This site on a Burkholderia dehydratase poses a mixed chemical problem. It presents a strand whose backbone can accept a partner, nonpolar side chains between that strand and a helix, and charged groups close by. A binder has to cover such a surface while compensating the polar groups it takes out of water.

The target sequence: MVTFDIESVRRFAALAGDMNPLHHDEALAGSTRFGGLIVSGTHYSALMMGMVATFLSERRPALGLEFEFQFRKAVAAGDTATMERRIVAIEPNPKLKGDVVRLEGTLRNAAGDVCVLAKSTSLSLPGHAIAAA

The starting design, a 73-residue minibinder: SRRGDLALNFEGDTNEQIAEKLKDLFDRVLKENPDIDRAKAEKKFDAALEEALKSGKKDDFLDVYFVISDLLN

The two are predicted to dock like this:
Amino acid sequence: MVTFDIESVRRFAALAGDMNPLHHDEALAGSTRFGGLIVSGTHYSALMMGMVATFLSERRPALGLEFEFQFRKAVAAGDTATMERRIVAIEPNPKLKGDVVRLEGTLRNAAGDVCVLAKSTSLSLPGHAIAAA
Amino acid sequence: SRRGDLALNFEGDTNEQIAEKLKDLFDRVLKENPDIDRAKAEKKFDAALEEALKSGKKDDFLDVYFVISDLLN
């Protein structure tokens, strides 16, 4: 569960180079149908990608290959979201000497609306997981 | 092509269906690779599968697949 406080929303969007005023200018965002700042697509995409990367790399060395996101509903700054993931498929890839893993993900706001749908393709490599101390 | 036979699609499957696919895959790997220490491999497989079934999370069946995949590396 993640809370998108206003300062974090502004900082992350700036860090990602996303200068869309909907993530920065409270007065402009307040005059829109959103009624205030909204979380940048780069922000929750990065969090969803990080969730997949952490899950896979805790098990075996892993590399991201492809991510696809559908942005279904804006997430208001200050809102809380729940991110979920599930495995869809896995297959060996002898050329890459690993296993290609496909997962799906969702991000839901506090009201339970699906705001983001994600698909990921990653390469899982044989070997020992890099342990976090 | 033999490693291509390890491909699994979990879309639309229940946890019980995924478990059955993994059991079938495991049995095939053991049959095709008689040099594998069967007792050791079965212990690891059974432990991973029991954990995944207990959790009920589809993502935990990935650990079961890795037990099988690691036997071939």
């Amino acid at each position: 569960m993640v809370t998108f406080d206003i300062e974090s929303v502004r900082r992350f969007a700036a860090l990602a180079g996303d200068m869309n005023p909907l993530h920065h200018d409270e007065a402009l965002a307040g005059s829109t149908r959103f009624g205030g700042l909204i979380v940048s697509g780069t922000h929750y995409s990065a969090l969803m990608m990080g969730m997949v990367a952490t899950f896979l790399s805790e098990r075996r060395p892993a590399l991201g290959l492809e991510f696809e996101f559908q942005f279904r509903k804006a997430v208001a700054a200050g809102d809380t979201a729940t991110m979920e993931r599930r495995i869809v498929a896995i297959e060996p890839n002898p050329k890459l000497k690993g296993d290609v893993v496909r997962l799906e993900g969702t991000l839901r706001n506090a009201a339970g609306d699906v705001c983001v749908l994600a698909k990921s393709t990653s390469l899982s490599l044989p070997g020992h997981a890099i342990a976090a101390a | 092509s033999r490693r291509g036979d390890l491909a699994l699609n979990f879309e639309g499957d229940t946890n019980e269906q995924i478990a059955e696919k993994l059991k079938d895959l495991f049995d095939r790997v053991l049959k095709e690779n008689p040099d594998i220490d069967r007792a050791k491999a079965e212990k690891k497989f059974d432990a991973a599968l029991e954990e995944a079934l207990k959790s009920g999370k589809k993502d935990d069946f990935l650990d079961v697949y890795f037990v099988i995949s690691d036997l071939l590396n």

Every structure and outcome here comes from computation, and none has been measured in an experiment. Substitutions are always in the binder, and each mutant is built on the best design so far.

## Mutant 1: S69A and N73D

S69, in helix 4, hydrogen-bonds to target D99, and the terminal N73 rests against target P126. The predicted outcome of S69A with N73D is no real change in binding, so the starting design stays. A69 loses the hydrogen bond and D73 only grazes the proline, while binder R3 gains a salt bridge to target D99. The old contacts seem dispensable or replaceable.

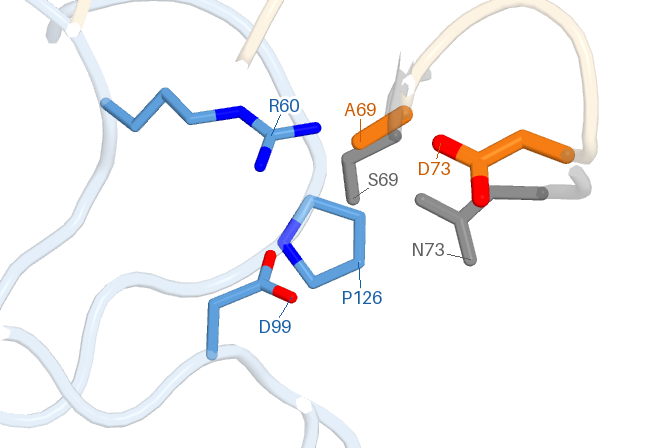
S69A and N73D near target R60, D99 and P126, with old side chains gray, new ones orange and target residues blue. Only one of the repeated predictions is pictured each time, with dashes for its possible hydrogen bonds; the discussion ignores those that don't recur across predictions.

## Mutant 2: D59A and F66Q

In helix 4, D59 touches target F55 and R86, pairs with R85 and hydrogen-bonds to the I87 backbone. F66 lies against target R59, R60, I90 and S124. D59A with F66Q leaves an equally good binder in prediction and is not kept. A59 retains only target F55, while Q66 hydrogen-bonds to target R60 and S124, perhaps offsetting the losses.

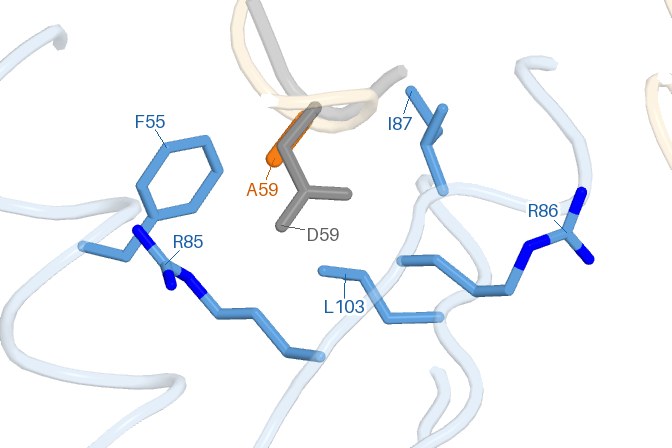
D59A beside target F55, R85, R86 and I87.

## Mutant 3: F10I, E11A and N15I

Loop residues F10 and E11 pair their backbones with target V88. F10 also touches target I87 and I90, and E11 sits near target E104. N15, in helix 2, has no lasting contact. F10I, E11A and N15I on the target: a large predicted improvement, and all are carried forward.

The backbone pairing persists, and I10 lies against target I87 and V88. Isoleucine favors extended backbones, and A11 removes a like-charge approach. Either could help, as could I15, though it stays off the interface; their effects cannot be separated.

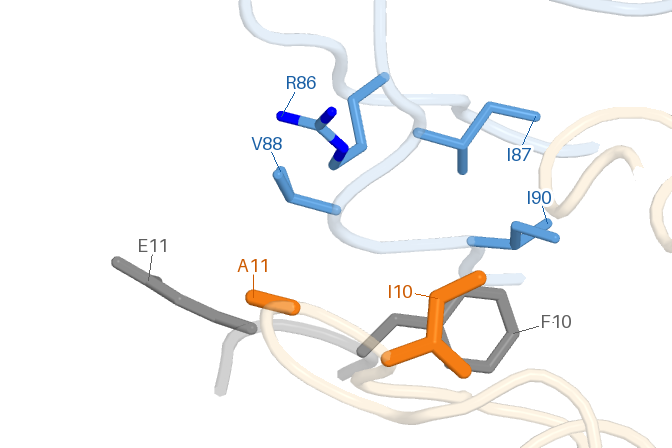
F10I and E11A along target R86, I87, V88 and I90.

## Mutant 4: N9M and F66W

Loop residue N9 skims target V88 and A89, while F66 contacts target R59, R60 and S124. Next to the best design so far, the N9M and F66W mutant is predicted to bind far worse. M9 meets target A89 and W66 reaches target I90 and D99, but binder D59 loses its hydrogen bond to target I87. The added bulk may shift helix 4.

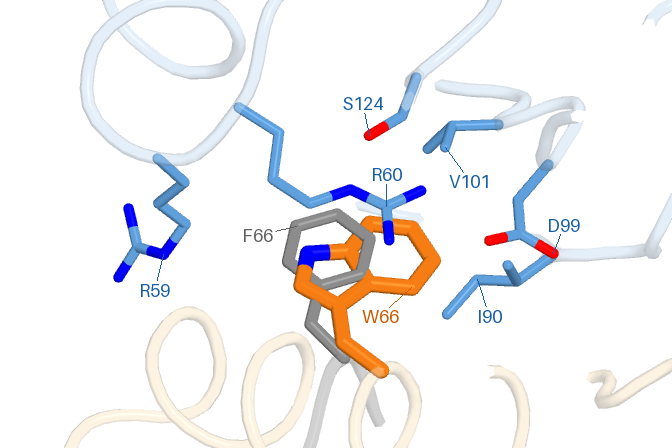
F66W among target R59, R60, I90, D99 and S124.

## Mutant 5: D59N

Binder D59 makes a salt bridge with target R85 and a hydrogen bond to the I87 backbone. The computed outcome of D59N is essentially unchanged binding, and aspartate stays. N59 hydrogen-bonds to the backbones of target R85 and I87, apparently an even trade for the charge pair.

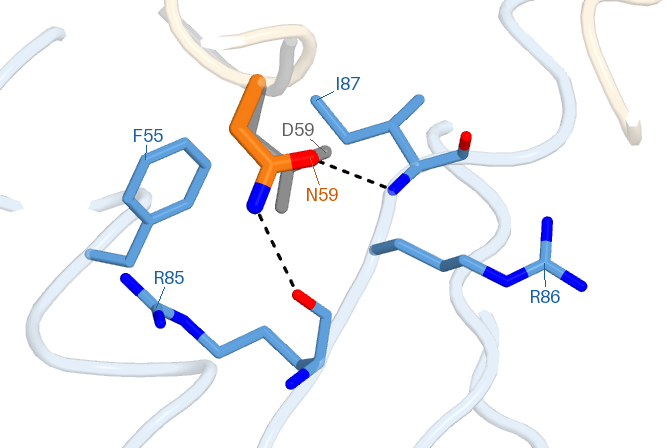
D59N with target F55, R85, R86 and I87.

## Mutant 6: A7L and A11V

In the loop, A7 touches target E91 and A11 pairs with target V88. A7L with A11V leaves a much weaker predicted binder. L7 finds no new partner, V11 loses the backbone hydrogen bond, and binder I10 no longer packs against target V88. Larger side chains may keep the loop from lying close to the strand.

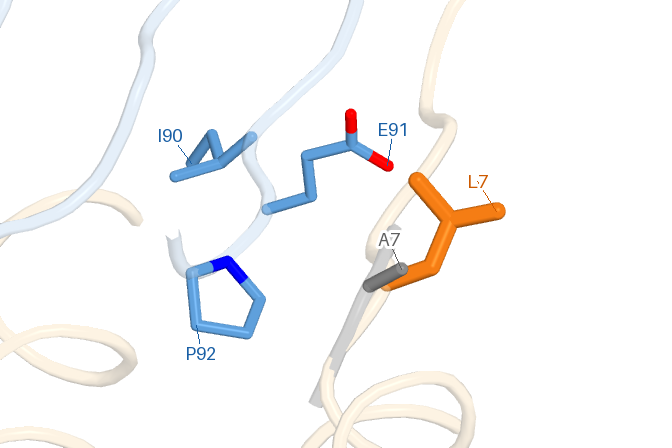
A7L next to target I90, E91 and P92.

## Mutant 7: D59N, D60I and L62Q

In helix 4, D59 and D60 form salt bridges with target R85 and R59 respectively, and L62 nestles against target F55, I87 and I90. D59N, D60I and L62Q on the target: a large predicted impairment. Both salt bridges go, and Q62 loses target I90. Since D59N alone is neutral, the likely causes are a polar amide on a nonpolar patch, the loss of binder D60, or both.

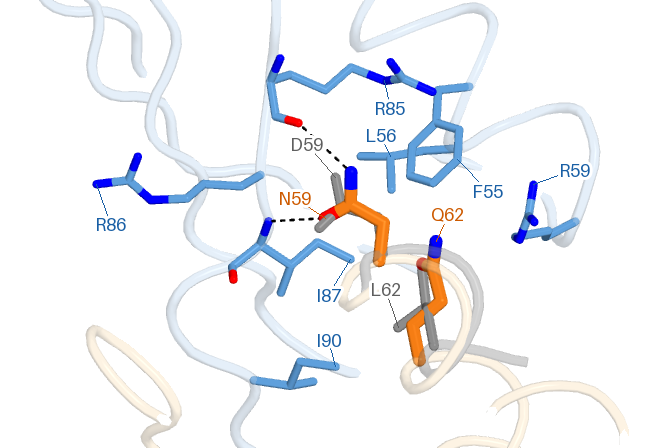
D59N and L62Q facing target F55, R59, R85, I87 and I90.

## Mutant 8: I10Q and F66R

I10 covers target I87 and V88, and F66 leans on target R59, R60 and S124. Compared with the best design so far, the I10Q and F66R mutant is expected to bind far worse. The modelled complex is too uncertain to show contacts. Lost nonpolar packing and repulsion between arginines are both plausible.

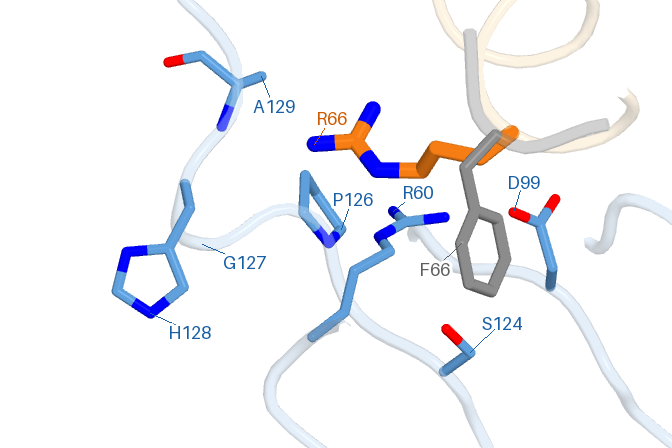
F66R with target R60, D99, S124 and P126.

## Mutant 9: R3K, L8I and D59N

R3, in helix 1, touches target P92, loop residue L8 pairs with the backbone of target I90, and D59 bridges to target R85. The predicted outcome of R3K, L8I and D59N is no appreciable change, and none is kept. K3 leaves the proline, I8 adds packing against target I90, and N59 repeats its backbone bonding. Small effects may cancel.

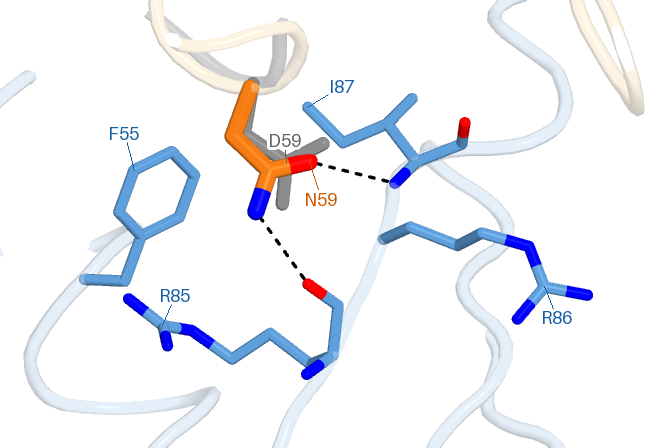
D59N near target F55, R85, R86 and I87.

## Mutant 10: G4I, D60W and Y65W

G4, in helix 1, brushes target P92. In helix 4, D60 pairs with target R59, while Y65 covers target I90 and hydrogen-bonds to D99. G4I, D60W and Y65W leave the binder far weaker in prediction. No reliable placement emerges, so crowding and lost polar contacts remain guesses.

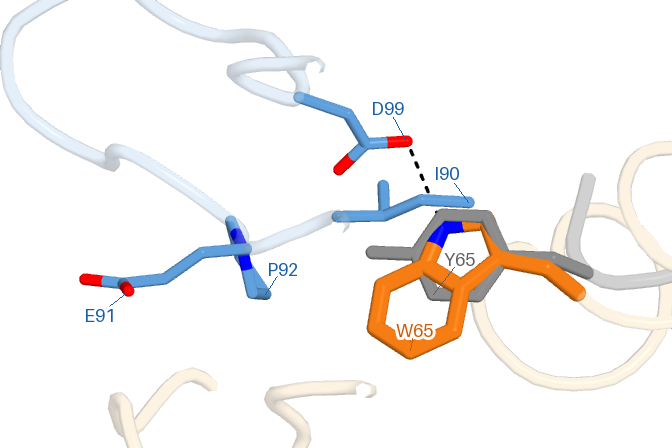
Y65W beside target I90, E91, P92 and D99.

## Mutant 11: K58P and D59N

K58, early in helix 4, has no stable target contact, and D59 sits against target F55, R86 and I87. K58P with D59N on the target: a predicted improvement, and both are carried forward.

P58 rests on target R86, N59 bonds to the backbones of target R85 and I87, and binder D13 gains a backbone hydrogen bond with target R86. D59N alone is neutral, which points to proline, by itself or together with asparagine. Proline often suits the first turn of a helix and may steady this one.

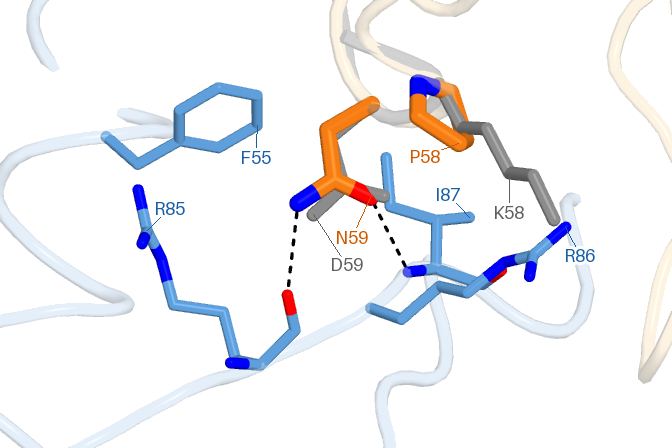
K58P and D59N against target F55, R85, R86 and I87.

## Mutant 12: L8I

L8 holds target I90 through its backbone. Next to the best design so far, L8I is predicted to bind equally well, and leucine stays. I8 keeps the hydrogen bond and adds packing against the same residue, which apparently contributes little.

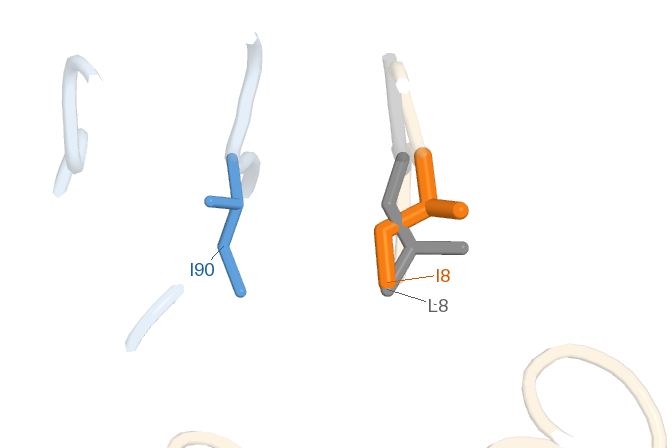
L8I beside target I90.

## Mutant 13: I10K, F66M and S69R

I10 contacts target I87 and V88, F66 contacts target R60 and S124, and S69 bonds to target D99. The modelled outcome of I10K, F66M and S69R is a large loss of binding. R69 gains a salt bridge to target D99, but the loop's backbone pairing disappears at binder positions 8, 10 and 11. Lysine on a nonpolar surface is the natural suspect, although it is not tested alone.

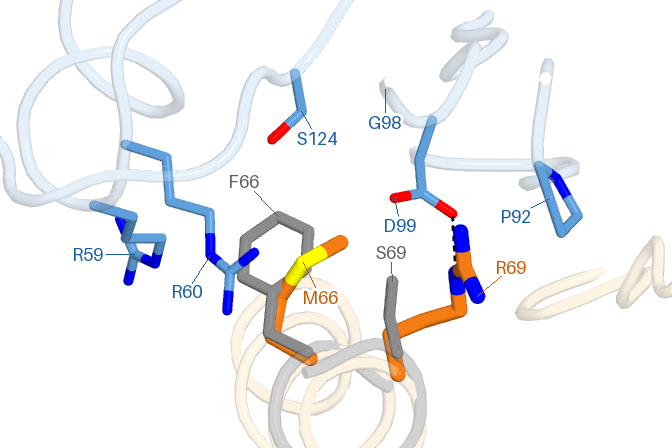
F66M and S69R near target R60, P92, D99 and S124.

## Mutant 14: L62F and Y65L

L62 sits on target I87 and I90, and Y65 on target I90 and D99. L62F with Y65L leaves a far weaker predicted binder, with no dependable arrangement on the target. Both new residues are hydrophobic, so shape, or the tyrosine hydroxyl, probably matters here.

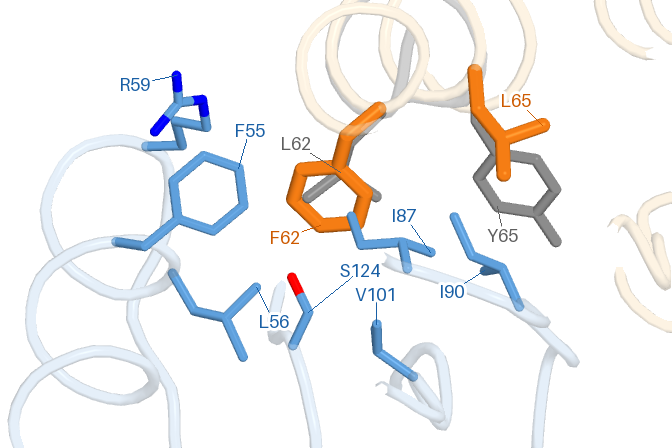
L62F and Y65L among target F55, I87, I90 and V101.

## Mutant 15: L8I and N59E

L8 pairs with target I90, and N59 bonds to the backbones of target R85 and I87. L8I with N59E on the target: a severe predicted impairment. E59 keeps only target F55, and binder D13 and P58 both release target R86. L8I alone is neutral, implicating glutamate. Because aspartate and alanine are tolerated in earlier designs, the trouble may be fitting a longer charged side chain.

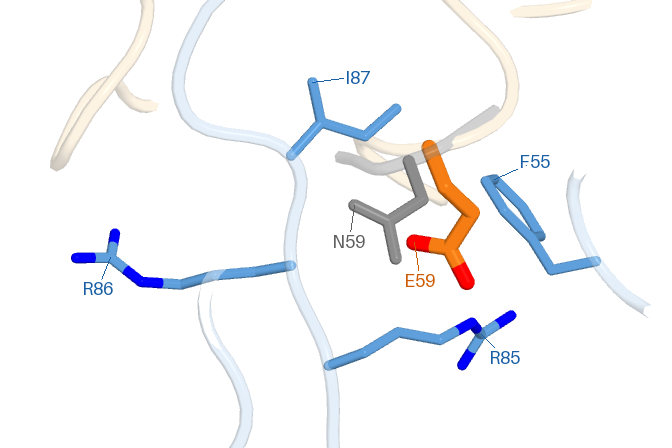
N59E with target F55, R85, R86 and I87.

## Mutant 16: L22F

L22, in helix 2, makes no persistent contact with the target. Against the best design so far, L22F is predicted to bind better and is carried forward. F22 also stays off the target, and binder F66 loses target S124, so contacts do not explain the gain. Better packing within the binder is one possibility.

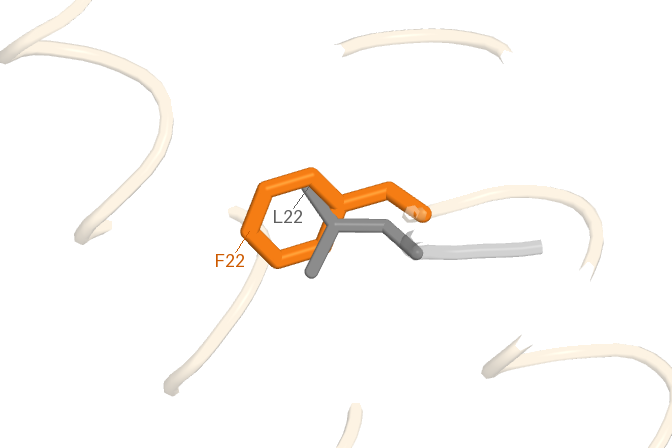
L22F, with no target residue near enough to draw.

## Mutant 17: L8Y

Loop residue L8 pairs backbone to backbone with target I90. The predicted outcome of L8Y is a large loss of binding. Y8 keeps that bond, but binder L62 loses target F55. Since isoleucine is tolerated, the larger ring may be disturbing how helix 4 sits.

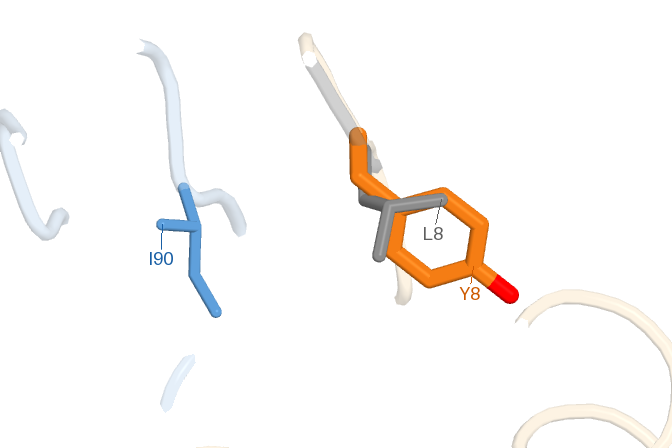
L8Y beside target I90.

## What this target asks of a binder

The best design overall carries F10I, E11A, N15I, L22F, K58P and D59N. It is predicted to bind far better than the start, with a confidently modelled interface.

Its sequence: SRRGDLALNIAGDTIEQIAEKFKDLFDRVLKENPDIDRAKAEKKFDAALEEALKSGKPNDFLDVYFVISDLLN

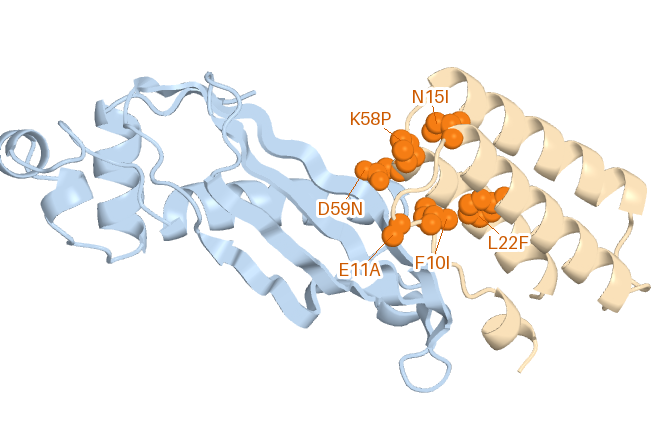
The final complex, with the target pale blue, the binder pale orange and the changed side chains as orange spheres.

The predictions favor a binder loop whose positions 8, 10 and 11 pair with the backbone of target V88 and I90. This works with leucine or isoleucine at 8, isoleucine at 10 and small alanines at 7 and 11.

In helix 4, they favor proline at 58 against target R86, a short hydrogen-bonding residue at 59, and leucine at 62 on target F55, I87 and I90. The best design also keeps Y65 against target I90 and D99, and aspartates at 60, 63 and 70 opposite target R59 and R60, although these are never tested singly. Away from the interface, phenylalanine is preferred to leucine at 22.

The predictions argue against tyrosine at 8 and glutamate at 59. Less certainly, since the substitutions come in groups, they discourage polar residues at 10 or 62 and extra bulk along helix 4. In these mutants, new side-chain contacts never make up for losing the loop's backbone pairing.